Mutating a nanobody against a rhodanese-related sulfurtransferase

The target was a rhodanese-related sulfurtransferase, with this sequence: MPQQIKKGYKALLAEADAVVPTLGIEEVRKLQGQDEVVFVDLRDPREIEREGKMPGAFHCPRGMLEFWIDPESPYHKPVFAQDKRFVFFCAGGWRSALAARTAIEMGLSPVAHLKGGFGAWKKAGAPTEMPQPRSEAQPKTGS

The binder was a nanobody of 113 residues, which started as: EVQLVESGGGVVQPGGSLRLSCVASRIIFSLLVMAWYRQTPGNQRDWLATINQGGATAYADSVKGRFTVSRDNAKNTVYLQMNSLRPEDTALYYCRDMWYGYWGQGTLVTVSS

The predicted pose of the binder on its target:
């Protein structure tokens, strides 16, 4: 018998939506470049290579997020210990909603996420850049 | 300067009810996710309830079924209806805006016979 899922992804997203501040593209565009705001790109590296990235965003793999947030973790990143506001995003907004819910439960606040994710960012004509291929696995010279 | 001002606290007997209000000024209230917290001396502020821009709500297990959060965007006000109050609900109650991080000054609720 396959496992029976008792709480599906739509229910989890609805729970996140009730507690996570959700920002639209117009509001997020106004925040870009502000010193007090950190954008956190939760997409995996292959998505970034394929689709580009938001200039200046901090890349945090979704699978490491909790360990990068928590100062008691050996993987802690100092960016999450700053007195700043965090805007999480992914490709479409589902992963970032769930991630932001988790971050708020951990005590990281303020945290919001971008409705529509990087897809909405691109659709609005907002600035993007392509990452250098070297960042992922190019130990050779000349890259 | 942004202000959040709580009111409606007081002394009530066990089993009683109170309605707290929190009025926001100098901020676009309709865009806010608003929350209620409470605090007893020597402890951290405990989350109780949250209401988003569209009126969707979430509650801590300790108050689910007894407390109801609501909002009136025309009055820039969020409410906490507290029913079936118990002595352990005695605390200083705060409202909070979840994106900008502003707190009110708090309103005291005392539940005693």
């Amino acid at each position: 018998m396959p496992q029976q899922i008792k709480k599906g992804y739509k229910a989890l997203l609805a729970e996140a939506d009730a507690v996570v501040p959700t920002l639209g593209i117009e509001e997020v565009r106004k925040l870009q470049g502000q010193d007090e705001v950190v954008f956190v790109d939760l997409r995996d590296p292959r998505e970034i290579e394929r689709e580009g990235k938001m200039p200046g965003a901090f890349h945090c793999p979704r699978g490491m997020l909790e360990f990068w947030i928590d100062p008691e973790s050996p993987y802690h990143k100092p960016v999450f210990a700053q007195d700043k506001r965090f805007v999480f995003f992914c490709a479409g907004g589902w992963r970032s909603a769930l991630a932001a819910r988790t971050a708020i439960e951990m005590g990281l606040s303020p945290v919001a996420h971008l409705k529509g994710g990087f897809g909405a960012w691109k659709k609005a004509g907002a600035p993007t850049e392509m990452p250098q291929p070297r960042s992922e696995a190019q130990p050779k010279t000349g890259s | 300067e942004v202000q959040l001002v709580e009111s409606g606290g007081g002394v009530v007997q066990p089993g009683g009810s109170l309605r707290l209000s929190c009025v926001a000024s100098r901020i676009i209230f309709s865009l806010l996710v608003m929350a209620w917290y409470r605090q007893t001396p020597g402890n951290q502020r405990d989350w109780l309830a949250t209401i988003n821009q569209g009126g969707a709500t979430a509650y801590a297990d300790s108050v689910k079924g007894r407390f109801t959060v609501s909002r009136d965007n025309a009055k820039n006000t969020v409410y906490l209806q507290m029913n079936s109050l118990r002595p352990e609900d005695t605390a200083l109650y705060y409202c909070r805006d979840m994106w900008y991080g502003y707190w009110g000054q708090g309103t005291l609720v005392t539940v005693s016979s």

The site on the target took in the helix and loop running from D17 to L23, the nearby E27, L31 and E36, the strand from R85 to V87, and I104 together with the stretch from S109 to A112. Residues are numbered sequentially along each chain, not by an antibody scheme. All structures and effects were computed, not measured. Each mutant was made from the best design so far and compared with it.

The first mutant was N52L, in the binder's CDR2. N52 hydrogen-bonded to the side chain and backbone of target D17 and rested against target A18. The predicted effect on binding was strongly negative. The mutant could not be placed reliably on the target, probably because a leucine side chain cannot make either hydrogen bond.

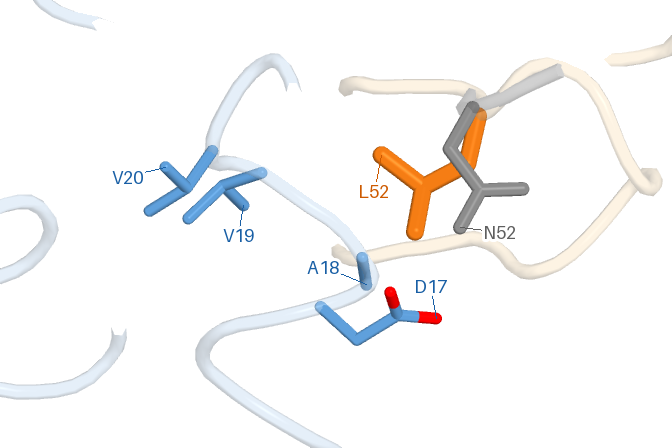
N52L near target D17 and A18, with the old side chain in gray, the new one in orange and target residues in blue. These views use one predicted model apiece and draw its polar contacts as dashes; the discussion ignores those that don't recur across predictions.

R96L, in CDR3, replaced an arginine that hydrogen-bonded to target S109. Honestly, this mutant looked like a wash in the prediction, and it was not kept. L96 made no lasting contact, but binder Q53 gained a hydrogen bond to target T22, and the backbones of binder W99 and Y100 bonded to target R85. These gains may have offset the lost bond and Y100's lost packing.

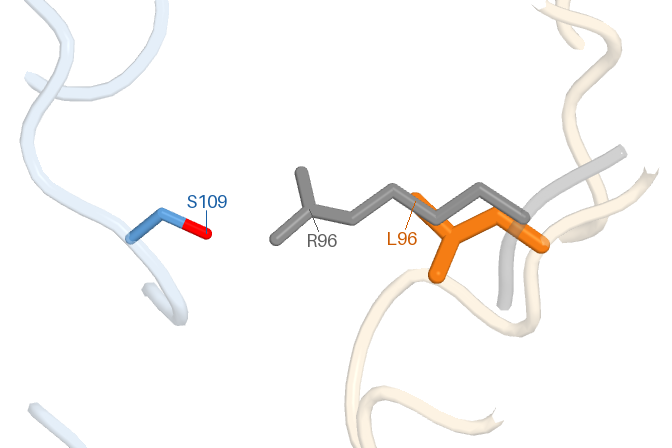
R96L beside target S109.

A56K and Y100E came together. A56, in CDR2, lay against target A18, and Y100, in CDR3, against target R85. According to the prediction, this mutant bound better than the starting design, and both mutations were carried forward. K56 kept its packing and formed a salt bridge with target D17, while E100 formed one with target R85. Pairing opposite charges plausibly helped, though neither mutation was tested alone.

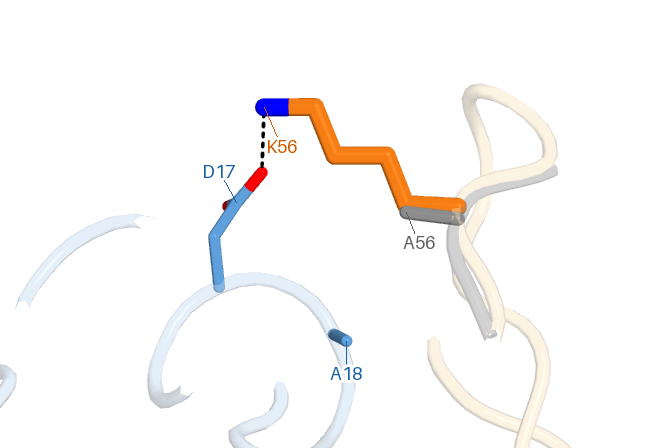
A56K beside target D17 and A18.

Next came T57Q with W99L. T57, in CDR2, only grazed target A18, whereas W99, in CDR3, nestled among target P21, L23, R85, V87, P110, V111 and A112. The computed effect on binding was severely negative. No dependable complex emerged. Leucine was probably too small to cover that broad, mostly nonpolar patch, although T57Q may have contributed.

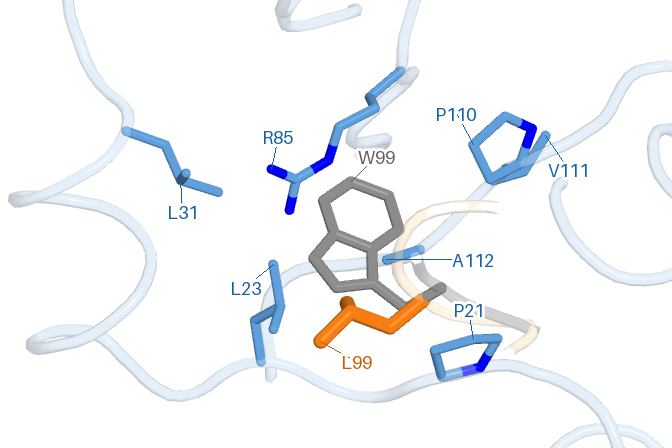
W99L among target P21, L23, R85 and P110 to A112.

R96N and W99Q changed both the arginine bonded to target S109 and the tryptophan in that patch. The modelled mutant looked like a long step backward. Its position on the target was uncertain. Since R96 had been replaced harmlessly before, losing the large aromatic ring was the likelier cause.

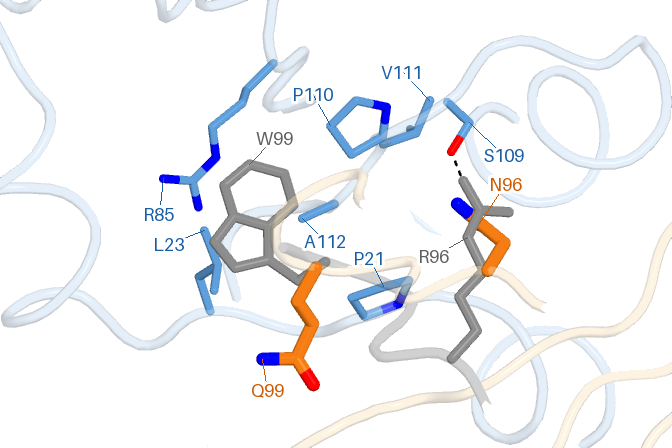
W99Q and R96N near target P21, L23, R85 and S109.

L32M, in CDR1, altered a leucine lying against target P21 and L23. The mutant was predicted to bind far worse than the best design so far. It gave no trustworthy arrangement, so the contacts could not explain why so mild a change cost so much.

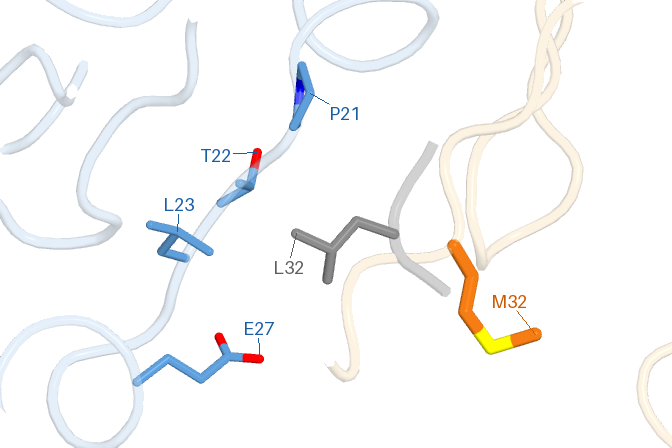
L32M near target P21, T22, L23 and E27.

I51P was paired with R96Y. I51, in CDR2, scarcely reached target A18, and R96 bonded to target S109. The expected effect on binding was sharply negative. The nanobody found no convincing placement. Proline restricts the backbone and may have distorted CDR2 just before N52, but the tyrosine's part could not be separated.

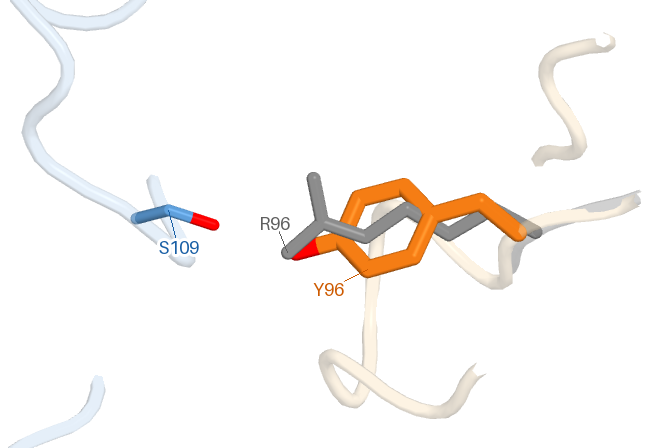
R96Y beside target S109.

V33F and T57F introduced two phenylalanines. V33, in CDR1, sat against target V19 and P21, while T57 brushed target A18. In the prediction, this mutant looked like a major setback. No clear binding mode remained, perhaps because a ring could not fit where valine had, though either mutation could have been responsible.

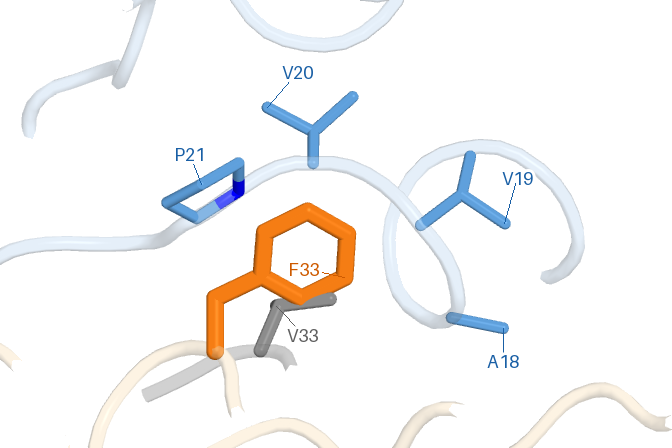
V33F near target A18 to P21.

G101S added a side chain at a CDR3 position that had no steady contact with the target. According to the prediction, the mutant bound better than the best design so far, and it took that place. S101 only skimmed target S109 and P110, which explained little. Serine is less flexible than glycine and may have steadied the loop.

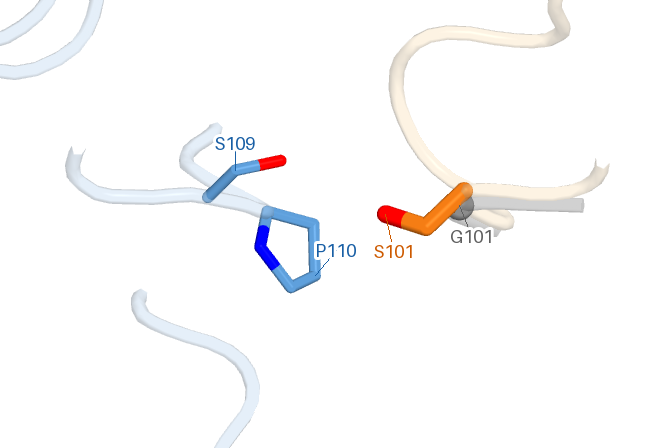
G101S beside target S109 and P110.

K56Y replaced the lysine that formed a salt bridge with target D17 and leaned on target A18. The modelled effect on binding was strongly negative. Y56 made only glancing contact with that aspartate, suggesting that a neutral ring supplied neither the lysine's charge nor its fit.

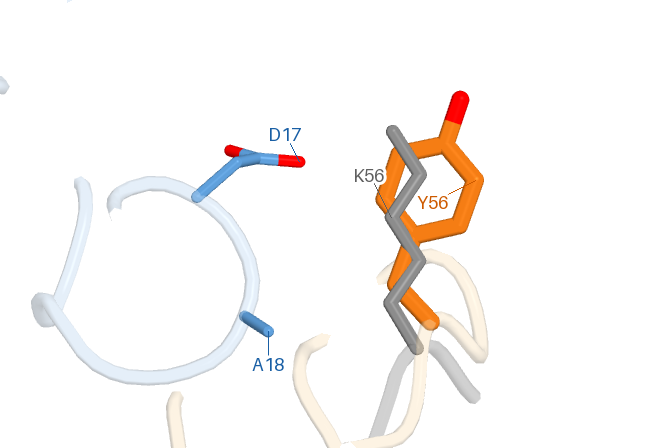
K56Y beside target D17 and A18.

R96L then returned alongside I51V. R96 still bonded to target S109, and I51 lay at the fringe of target A18. Honestly, the computed mutant looked like an improvement, and both mutations were kept. V51 stayed marginal and L96 had no steady partner, but binder M98 gained packing against target P21. An indirect adjustment of the loops seemed likely. The design had changed since R96L was tried alone, so I51V could not take sole credit.

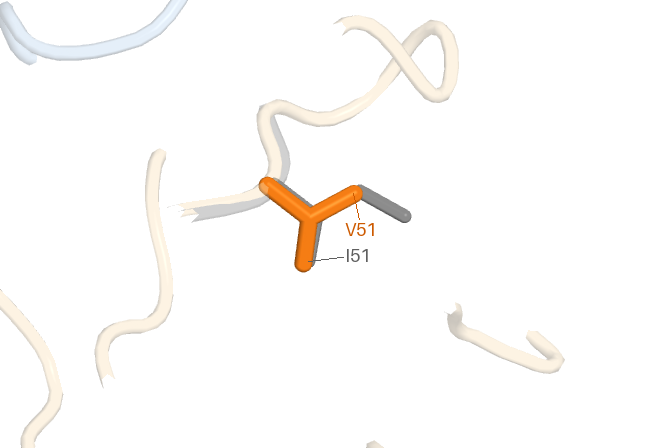
I51V, with no target residue close enough to be drawn.

F29W enlarged a CDR1 ring that rested on target E27. The mutant was predicted to bind about as well as the best design so far, and it was set aside. W29 held no regular contact, which suggested that the phenylalanine's contact had been worth little.

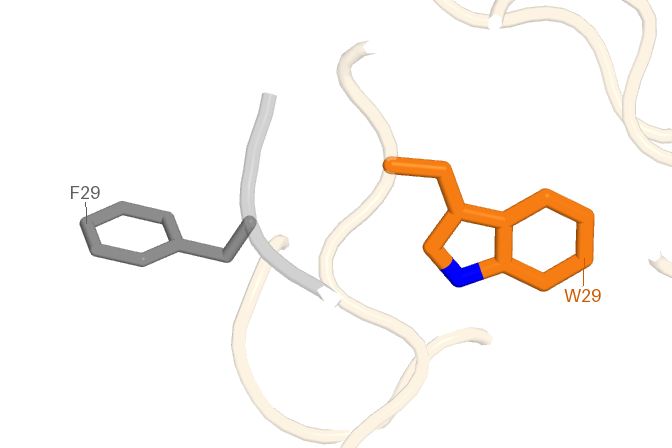
F29W, with no target residue near enough to appear.

N52V again changed the asparagine that hydrogen-bonded to target D17. Its predicted effect on binding was heavily negative. As with leucine, no reliable complex formed, pointing to the missing polar group as the likely cause.

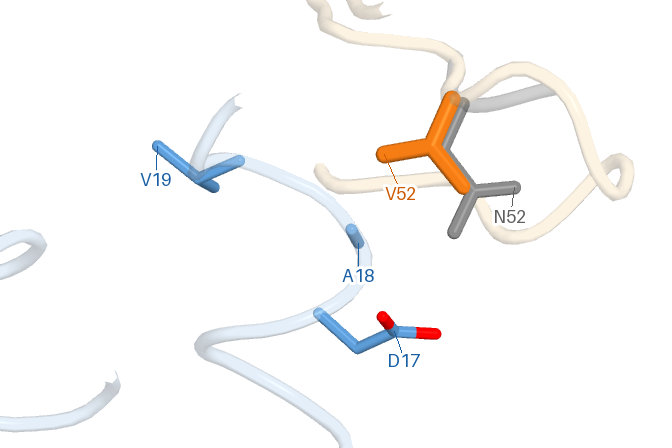
N52V near target D17, A18 and V19.

N52A came with E100Y, which restored the original tyrosine. N52 bonded to target D17, and E100 paired with target R85. As modelled, the mutant looked like a large step backward. Its placement was unresolved. The starting design had managed with Y100, whereas every replacement of N52 had fared badly, so N52A was the stronger suspect.

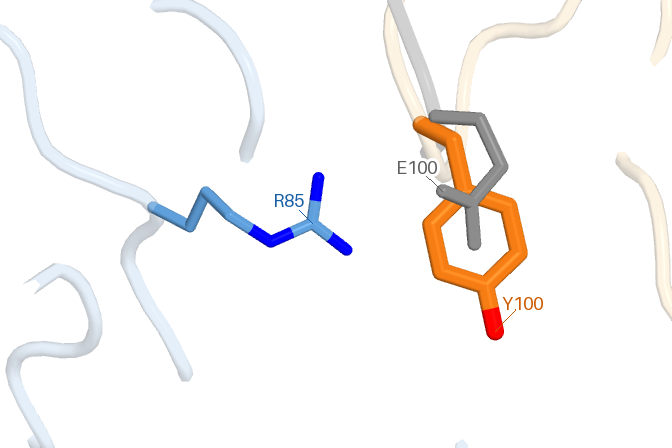
E100Y beside target R85.

F29Y added a hydroxyl to the ring lying against target E27. According to the prediction, this mutant bound better, and it became the best design so far. Y29 packed against target L31 and R85 and hydrogen-bonded to target E36. Binder S101 also bonded to target S109 and settled against target P110, while binder E100 lost its salt bridge. The hydroxyl probably anchored the ring in a way that neither phenylalanine nor tryptophan could.

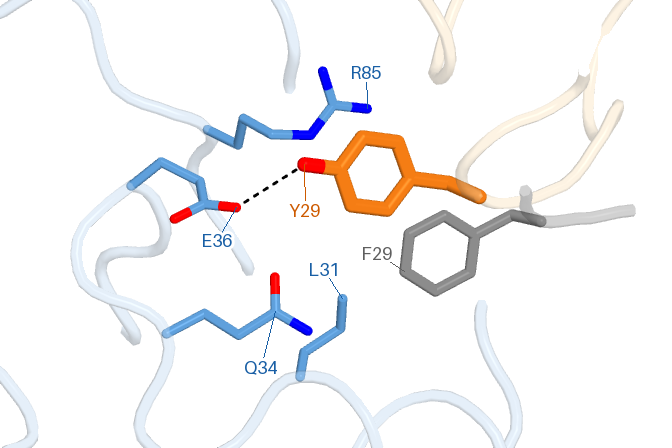
F29Y near target L31, Q34, E36 and R85.

L32M was tried again, with L32 still against target P21 and L23. This time the computed effect on binding was neutral, and leucine stayed. M32 kept both contacts, although binder M98 lost its packing against target I104. The mutations adopted in between may have made the interface more tolerant, a reminder that an effect can depend on the surrounding design.

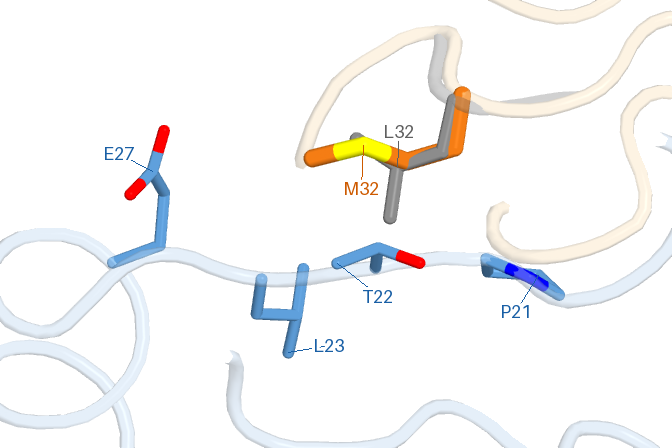
L32M beside target P21, T22, L23 and E27.

V33A was combined with E100R. V33 touched target V19 and P21, and E100 now only brushed target R85. The predicted mutant looked like a step backward. A33 retained only the proline contact, R100 put a positive charge near target R85, and binder Y29 lost its contacts. Poorer packing and charge repulsion could each have contributed.

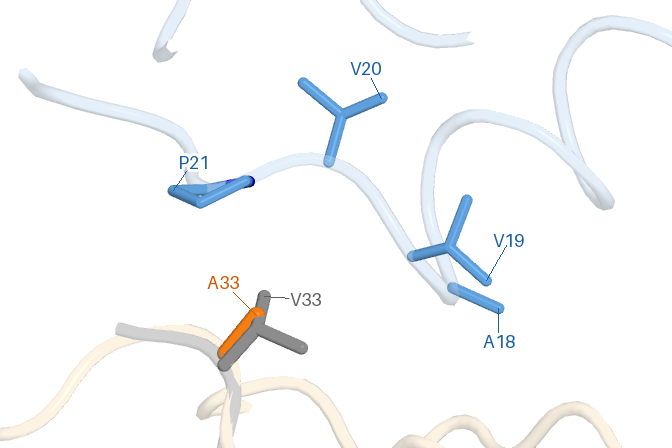
V33A near target A18 to P21.

S30T and S101L replaced two serines. S30, in CDR1, hydrogen-bonded to target E27, while S101 bonded to target S109 and lay against target P110. According to the prediction, the mutant bound worse than the best design so far. T30 made no lasting contact and L101 kept only the packing. Binder Y29 lost its contacts as binder E100 regained its salt bridge. The missing hydrogen bonds probably mattered, though neither mutation was isolated.

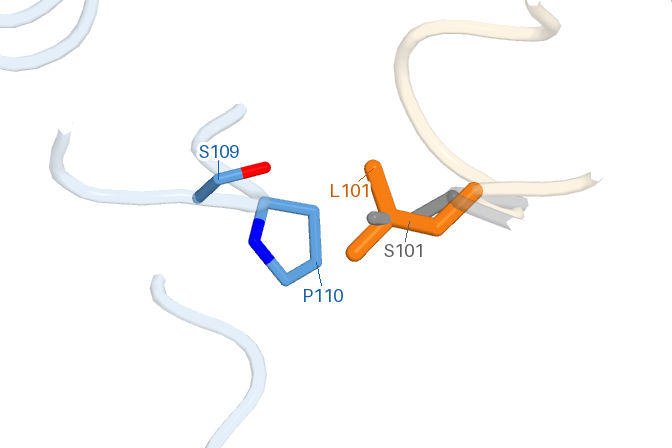
S101L beside target S109 and P110.

The best design overall carried F29Y, I51V, A56K, R96L, Y100E and G101S. It was predicted to bind far better than the start, through a confidently modelled interface. Its sequence was: EVQLVESGGGVVQPGGSLRLSCVASRIIYSLLVMAWYRQTPGNQRDWLATVNQGGKTAYADSVKGRFTVSRDNAKNTVYLQMNSLRPEDTALYYCLDMWESYWGQGTLVTVSS

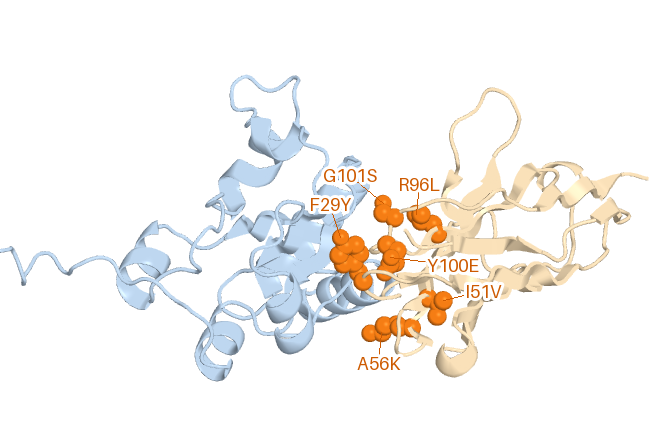
The whole final complex, with the target in pale blue, the binder in pale orange and the side chains that differ from the start as orange spheres.

For this target, the predictions favored a binder with a large aromatic W99 on the patch around target P21, L23 and V87, and a polar N52 bonded to target D17. Beside these, they favored modest nonpolar side chains at binder positions 32 and 33, and hydroxyl groups at Y29, S30 and S101, facing target E36, E27 and S109 respectively. Lysine was much preferred to tyrosine at binder position 56, although neither its salt bridge nor that of E100 persisted in the final model. Binder position 96 did not need its arginine.

The predictions argued against replacing N52 with a nonpolar residue. On the less direct evidence of paired mutations, they also disfavored shrinking W99, resizing V33, enlarging the two serines, putting proline at position 51, or placing a positive charge opposite target R85.